Substitutions in a nanobody against shikimate kinase

The target is shikimate kinase from Pedobacter, an enzyme of the pathway leading to aromatic amino acids. The site is a mostly helical surface that mixes nonpolar and charged side chains. All structures and binding outcomes here are computed, and none has been measured.

Target sequence: MEQQKKGIIFLIGFMGCGKSTKAKQLAQRLSCPVIDLDDEIVKAAGQSITDYFAAHGEAGFRILERETLHEFAYPETCVVATGGGLPCFFDNMDWINLHGKSVYLKMEPAQLVSRLQKREKRPLIKDMDDPTLLQFIEQKLGEREPFYSQATYILNAFDLSAEELEKTVFP

Starting nanobody: QVQLQESGGGLVQAGGSLRLSCAASGSTSGIKTMGWYRQAPGKQRELVAVIFGDFIYYADSVKGRFTISRDNAKNTVYLQMDSLRPEDTAVYYCNARVWGGRLTDYWGQGTQVTVSS

Predicted starting complex, target first:
């Protein structure tokens, strides 16, 4: 039973939805590596994402992000957390769905507001009050939802257990 | 272990055309991404175009005027530059990226493109 649990599992969703935490928990249950693609981008570039943006602009970062997605040497079985923007650019969702299973960890904007208010190191949102942040999230998530909804599985991330996540991707 | 050699730069009148070439030699089998950057005097180097397999990207400032292409048999990338403007004046650098556990960037020496009004 357990020996048939193979492949790459991509976790996608908006910032604050718990991608990294769920990826670690799922990987632990599957006894497989966890990959954080933002960490791998930093390693590849030899500099922070912030510094890379300053030097190369968003276009440069999105190209590096796509290159990293495509060129990383994935283990046969692993759980991959992506950055929130990655699915929304180029052919990245098509590539993800061709090379593995994707899970959209869906969260409502109000829930995301609660989870993001304690993140003072997020430059775009650090000075927003709750109503402004909610409106920003509603707009940005609305733009991204068509991409996230291309995932193989769409799960409500609020109170989602790693056991439920595992059972979804390996019934 | 990748060497990049640009050619095709020069002086051209506004509205004219140039074709840049960049030939890769050495350990070229690992090259996945090739592209062109440019740097005008007093400005930061900026991305112009990238080719990676079937994926192609152009900066907004050159989209519709520049065309990147690659001849894999010759390990050469080209930049066809049409409808040139004085603001395209820059040193153009070829870039190749190799992935082998980490990213390695290779750069050419650059070729000057000067567009006169």
């Amino acid at each position: 039973m357990e020996q048939q649990k193979k492949g790459i599992i991509f976790l996608i969703g908006f910032m604050g939805c718990g991608k990294s935490t769920k990826a670690k928990q799922l990987a632990q249950r599957l006894s497989c590596p966890v990959i954080d693609l933002d960490d791998e981008i930093v390693k590849a570039a030899g500099q922070s994402i912030t510094d890379y943006f300053a030097a190369h602009g968003e276009a440069g970062f999105r190209i590096l992000e796509r290159e990293t997605l495509h060129e990383f040497a994935y283990p046969e079985t692993c759980v991959v957390a992506t950055g929130g923007g990655l699915p929304c650019f180029f052919d990245n969702m098509d590539w993800i769905n061709l090379h593995g299973k994707s899970v959209y960890l869906k969260m409502e904007p109000a829930q995301l507001v609660s989870r993001l208010q304690k993140r003072e190191k997020r430059p775009l949102i650090k000075d927003m009050d709750d109503p402004t942040l909610l409106q920003f999230i509603e707009q940005k998530l609305g733009e991204r939802e068509p991409f996230y909804s291309q995932a193989t599985y769409i799960l409500n991330a609020f109170d989602l257990s790693a056991e439920e996540l595992e059972k979804t991707v390996f019934p | 272990q990748v060497q990049l050699q640009e050619s095709g730069g020069g002086l051209v009148q506004a509205g004219g055309s140039l074709r840049l070439s960049c030939a890769a030699s050495g350990s070229t089998s690992g090259i996945k991404t090739m592209g062109w950057y440019r740097q005008a005097p007093g400005k930061q180097r900026e991305l112009v175009a990238v080719i990676f397999g079937d994926f192609i990207y152009y900066a907004d400032s050159v989209k519709g005027r520049f065309t990147i292409s690659r001849d894999n048999a010759k390990n050469t990338v080209y930049l066809q530059m049409d409808s040139l403007r004085p603001e395209d004046t820059a040193v153009y650098y070829c870039n190749a990226r190799v992935w082998g556990g980490r990213l390695t960037d290779y750069w050419g020496q650059g070729t000057q493109v000067t567009v006169s009004s």

Numbering runs sequentially along each chain, not by an antibody scheme. Target residues are identified as such, and all others belong to the nanobody. Each step modifies the current lead, initially the starting nanobody, and is compared with it.

Problem 1. What do V50W and W99N together do to predicted binding?

Solution. They weaken it greatly. In the lead, V50 in CDR2 rests on target I63, and W99 in CDR3 covers target A44, E67, T68 and E71. The variant cannot be placed reliably, so crowding at 50 and lost aromatic surface at 99 are only possible causes.

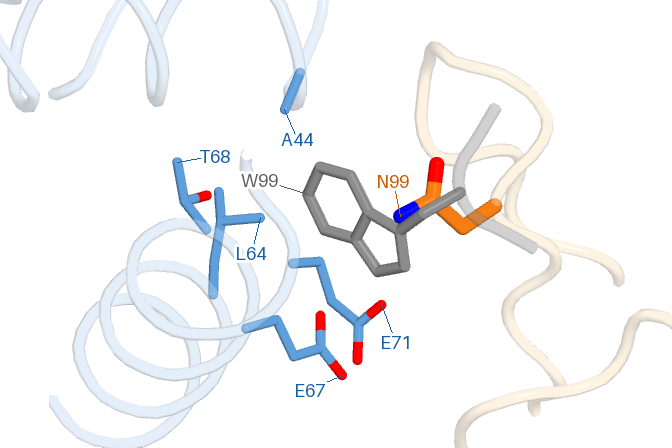
W99N near target A44, E67, T68 and E71, with the old side chain grey, the new one orange and target residues blue. Only one of the repeated predictions is pictured each time, with dashes for its possible hydrogen bonds; the text goes by what most predictions agree on, which may be fewer bonds.

Problem 2. Choose one label for W99Y: beneficial, detrimental or neutral.

Solution. Detrimental, by prediction. Of tryptophan's partners, tyrosine keeps only target E71. L103 gains a backbone hydrogen bond to target A44, but this apparently cannot make up for the smaller ring.

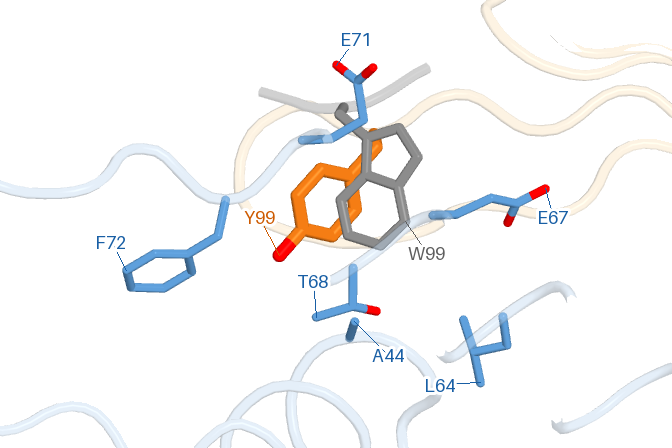
W99Y near target A44, E67, T68 and E71.

Problem 3. Good or bad for predicted binding: F52Y with W99Q?

Solution. Neither, and the lead stays. Glutamine at 99 also keeps only target E71, and K32 loses its contact with that residue. However, where F52 in CDR2 merely grazes the target, tyrosine lies against target E71 and hydrogen-bonds to it, perhaps offsetting the losses.

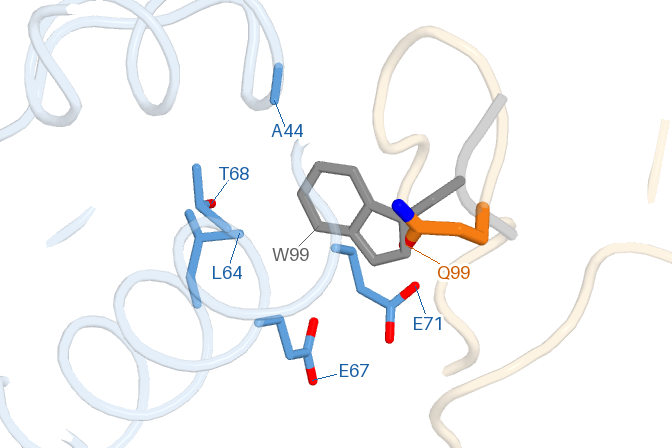
W99Q near target A44, E67, T68 and E71.

Problem 4. Does D54T favour binding or disfavour it?

Solution. Neither, the prediction suggests, and it is not kept. This CDR2 position makes no lasting target contact with either side chain. V50 slips off target I63 without evident cost.

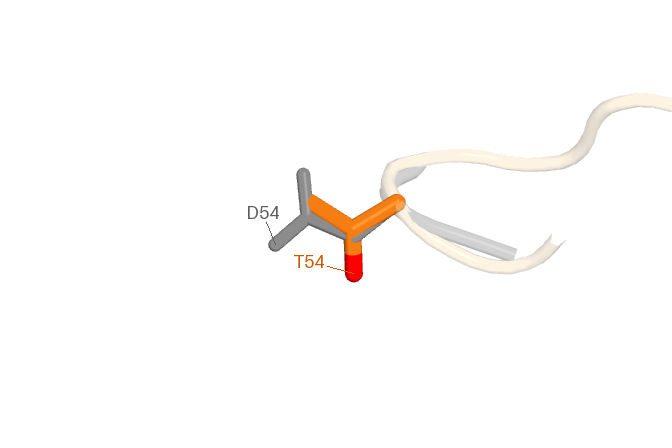
D54T, with no target residue near enough to draw.

Problem 5. In short, what is the expected effect of D105E?

Solution. It is expected to enhance binding, and the variant becomes the current lead. Aspartate at this CDR3 position has no stable contact, whereas glutamate, one methylene longer, just reaches target Y52. Reach may help, though so faint a contact hardly explains the gain.

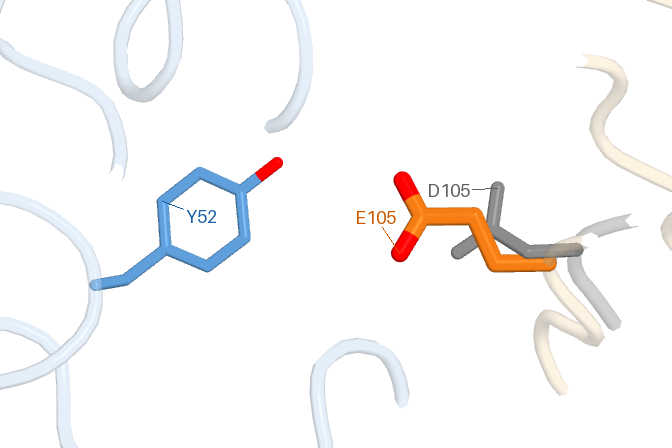
D105E near target Y52.

Problem 6. Do K32R and F52E together impair binding?

Solution. No, predicted binding improves, and both are carried forward. F52, which in this lead lies against target H70 and E71, gives way to a glutamate that forms a salt bridge with target R66, despite the nearby negative charge of target E71. In CDR1, arginine at 32 only brushes target E71, where lysine sat against it. L103 trades packing on target A44 for a backbone hydrogen bond. The salt bridge is a plausible contributor, but neither substitution is tested alone.

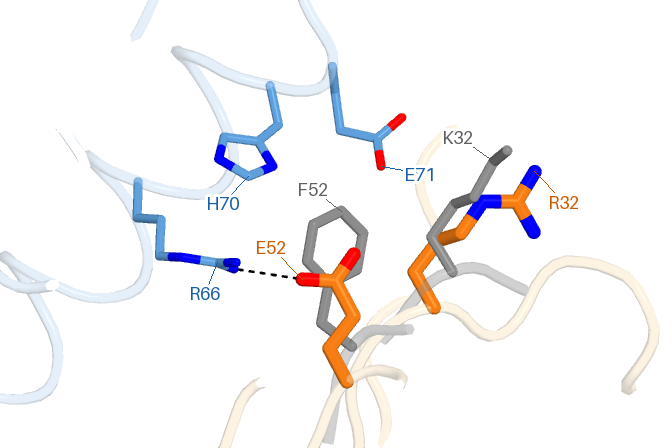
F52E and K32R near target R66, H70 and E71.

Problem 7. What do F55D and L103G do to predicted binding?

Solution. They weaken it sharply, leaving no dependable model of the complex. In the lead, F55 in CDR2 sits on target I63, R66 and F90, while the backbone of L103 in CDR3 bonds to target A44. Aspartate may suit that largely nonpolar patch poorly, and glycine may loosen the loop.

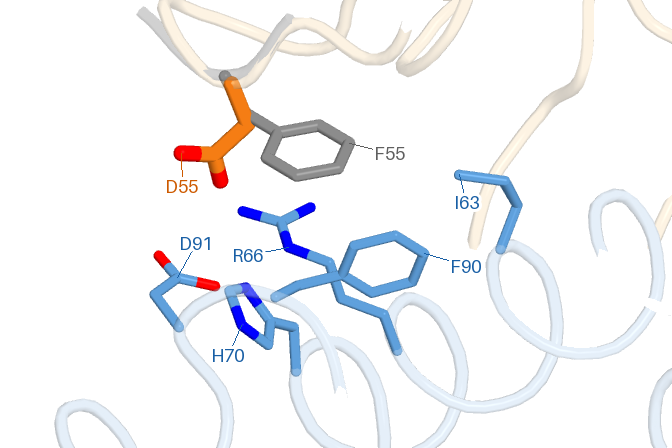
F55D, overlaid on the earlier design's pose, near target I63, R66 and F90.

Problem 8. Is E52F with L103T beneficial, detrimental or neutral?

Solution. Detrimental in the model. Phenylalanine at 52 contacts target I63, R66 and F90 but gives up the salt bridge, and V50 and F55 lose hold of target I63. Threonine keeps the backbone bond to target A44 and adds a hydrogen bond to target E67. The losses seem to outweigh these additions.

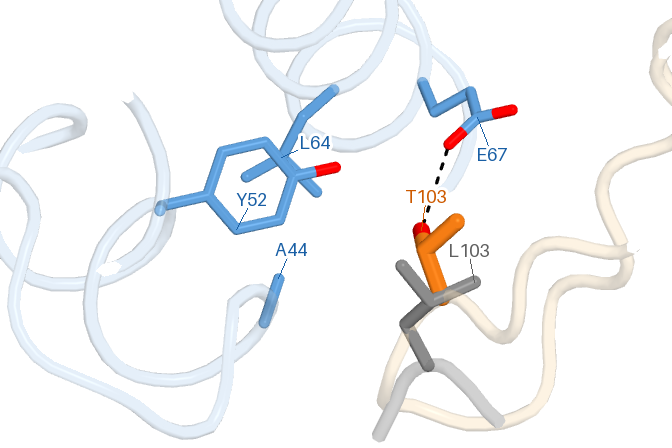
L103T near target A44, Y52, L64 and E67.

Problem 9. Good or bad for predicted binding: T33A with G101K?

Solution. Good, and both join the current lead. Alanine at 33 in CDR1 surrenders threonine's hydrogen bond to target E67, and position 101 in CDR3 has no persistent contact before or after. Elsewhere, E105 now rests on target Y52 and hydrogen-bonds to it. The loops may settle differently, since the substituted residues' own contacts do not explain the improvement.

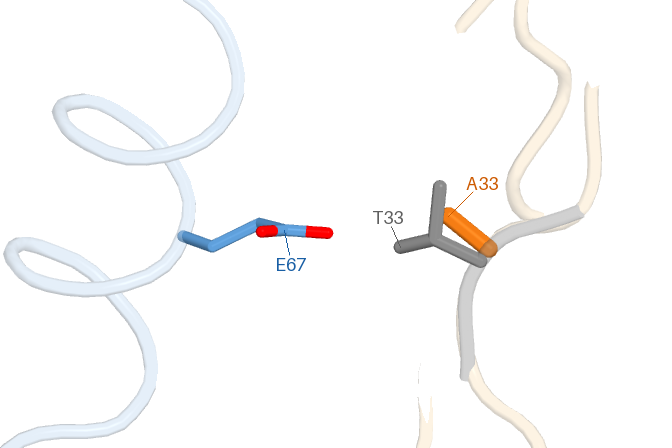
T33A near target E67.

Problem 10. Do L103N and E105Y favour binding or disfavour it?

Solution. They strongly disfavour it in the prediction, which yields no trustworthy placement. In the lead, E105 hydrogen-bonds to target Y52 and H56, and L103 to the backbone of target A44. Bulky, uncharged tyrosine probably cannot replace the carboxylate, though asparagine may share the blame.

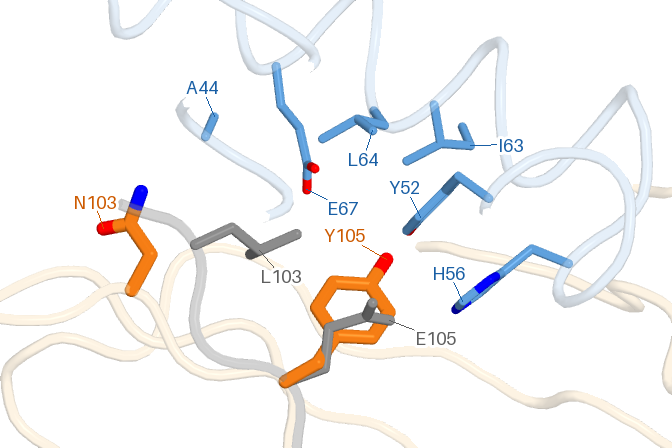
E105Y and L103N, overlaid on the earlier design's pose, near target A44, Y52 and H56.

Problem 11. Briefly, what is the expected effect of V50I with W99R?

Solution. It is expected to diminish binding greatly. Isoleucine preserves valine's contact with target I63. Arginine hydrogen-bonds to target T68 and touches target E71, but abandons target A44, L64 and E67, and the E52 salt bridge also disappears. Even beside acidic residues, positive charge seems a poor exchange for the broad ring.

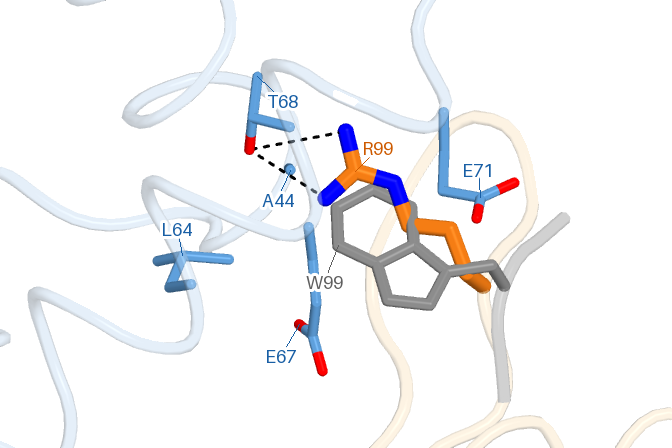
W99R near target A44, L64, E67, T68 and E71.

Problem 12. Does L103H impair binding?

Solution. Yes, predicted binding is impaired. Histidine still hydrogen-bonds to the backbone of target A44 and now leans on target A44 and L64, while W99 loses target L64. The new ring may gain its contacts at tryptophan's expense.

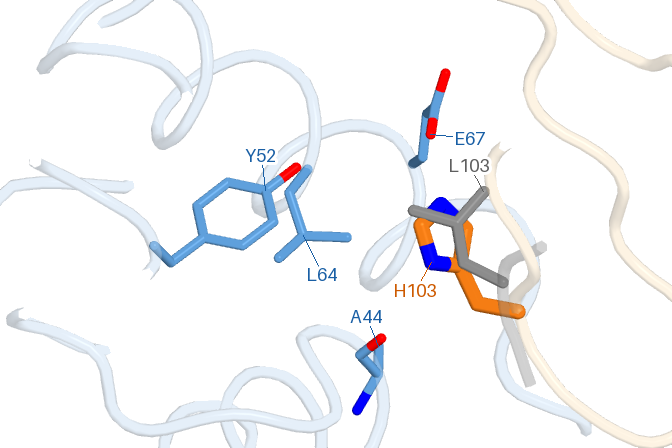
L103H near target A44, Y52, L64 and E67.

Problem 13. What do F55M and R97Y do to modelled binding?

Solution. They weaken it severely. R97 in CDR3 forms a salt bridge with target E67 and a hydrogen bond with target Y52, and tyrosine replaces both with packing against target I63. Methionine at 55 leaves target I63 for target D91. Losing arginine's polar links is probably costly, but the two effects are not separated.

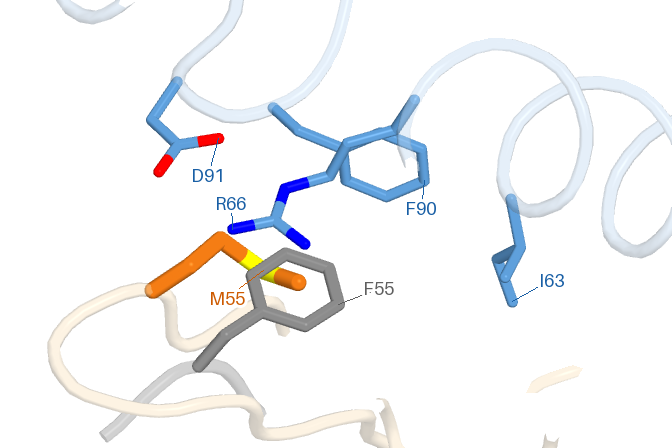
F55M near target I63, R66, F90 and D91.

Problem 14. Choose one label for F55W with Y57E: beneficial, detrimental or neutral.

Solution. Detrimental, as computed. Tryptophan keeps target R66 and F90 but misses target I63. Y57 in CDR2 spans target A59, I63 and F90, whereas glutamate retains only the last. Uncovering this nonpolar surface is a likely cause.

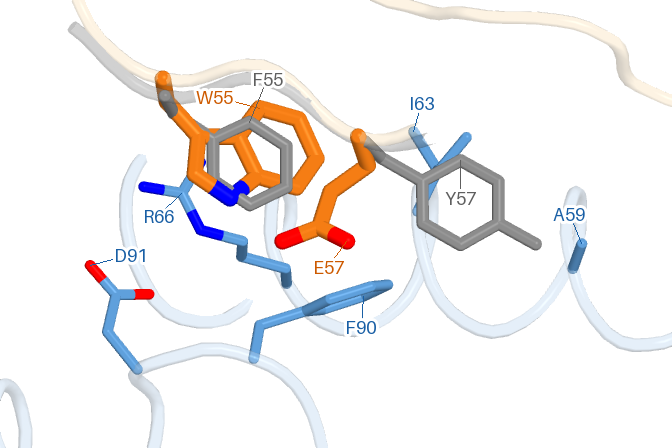
F55W and Y57E near target A59, I63, R66 and F90.

Problem 15. Good or bad for predicted binding: Y57A?

Solution. Very bad. Alanine still touches target A59 and I63 but no longer reaches target F90. In CDR3, R97 loses its hydrogen bond to target Y52, and L103 its bond to target A44. The tyrosine may therefore help position the whole nanobody.

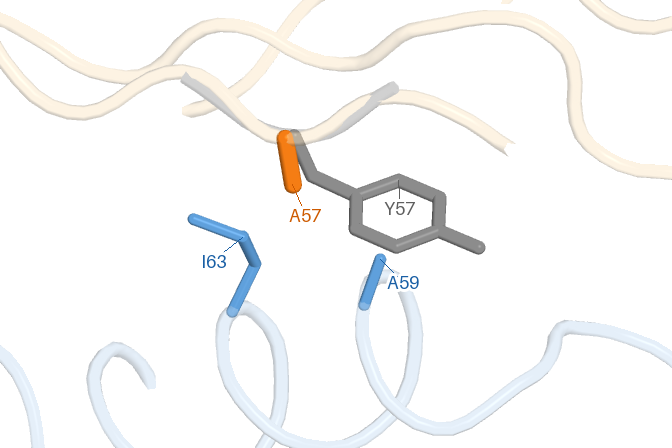
Y57A near target A59 and I63, with the old binder overlaid on the new pose.

Problem 16. Do F55L and Y57N favour binding or disfavour it?

Solution. They are predicted to disfavour it heavily. Both positions lose target I63, and 57 also loses target A59, while R32 comes near the like-charged target R66. The smaller side chains apparently cannot cover what the two rings do.

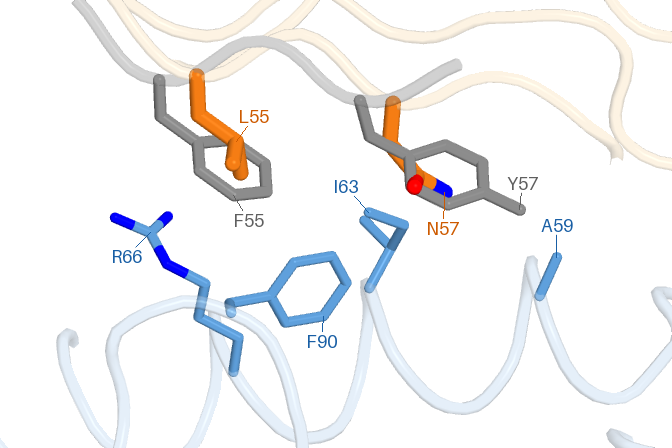
F55L and Y57N near target A59, I63, R66 and F90.

Problem 17. What effect on binding is expected from W99Y with R102Y?

Solution. A large decrease is expected. Tyrosine at 99 gains a hydrogen bond to target E67 but loses target A44, L64 and T68. Nearby in CDR3, R102 rests on target A44, whereas its replacement only skims target K43. Reduced coverage probably matters, as in step 2.

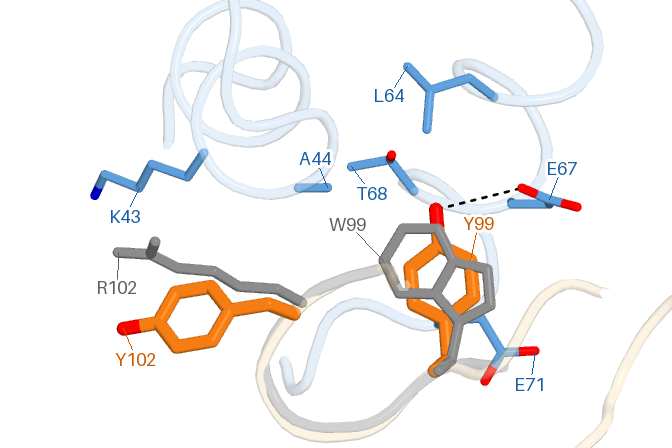
W99Y and R102Y near target K43, A44, E67 and E71.

The best design overall comes from step 9. It carries K32R, T33A, F52E, G101K and D105E, has a confidently modelled interface, and is predicted to bind far better than the start.

Final sequence: QVQLQESGGGLVQAGGSLRLSCAASGSTSGIRAMGWYRQAPGKQRELVAVIEGDFIYYADSVKGRFTISRDNAKNTVYLQMDSLRPEDTAVYYCNARVWGKRLTEYWGQGTQVTVSS

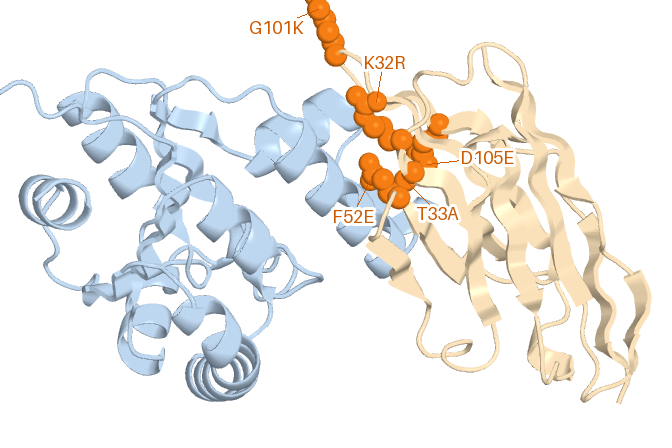
The final complex, with the target pale blue, the nanobody pale orange and side chains that differ from the start as orange spheres.

The predictions favour aromatic cover on two patches: F55 and Y57 over target I63 and F90, and W99 across target A44, L64, E67, T68 and E71. Around these they favour charged side chains with polar partners: R97 with target E67 and Y52, E105 with target Y52 and H56, and E52 with target R66. R32 pairs with target E71 in the final model, though its own contribution is untested.

The predictions argue against shrinking 57, placing histidine at 103, or replacing W99, whose loss is tolerated only alongside F52Y. Replacements of F55 and R97 also fare poorly, although always in combination with another substitution. A new hydrogen bond seldom appears to repay lost aromatic packing on this target.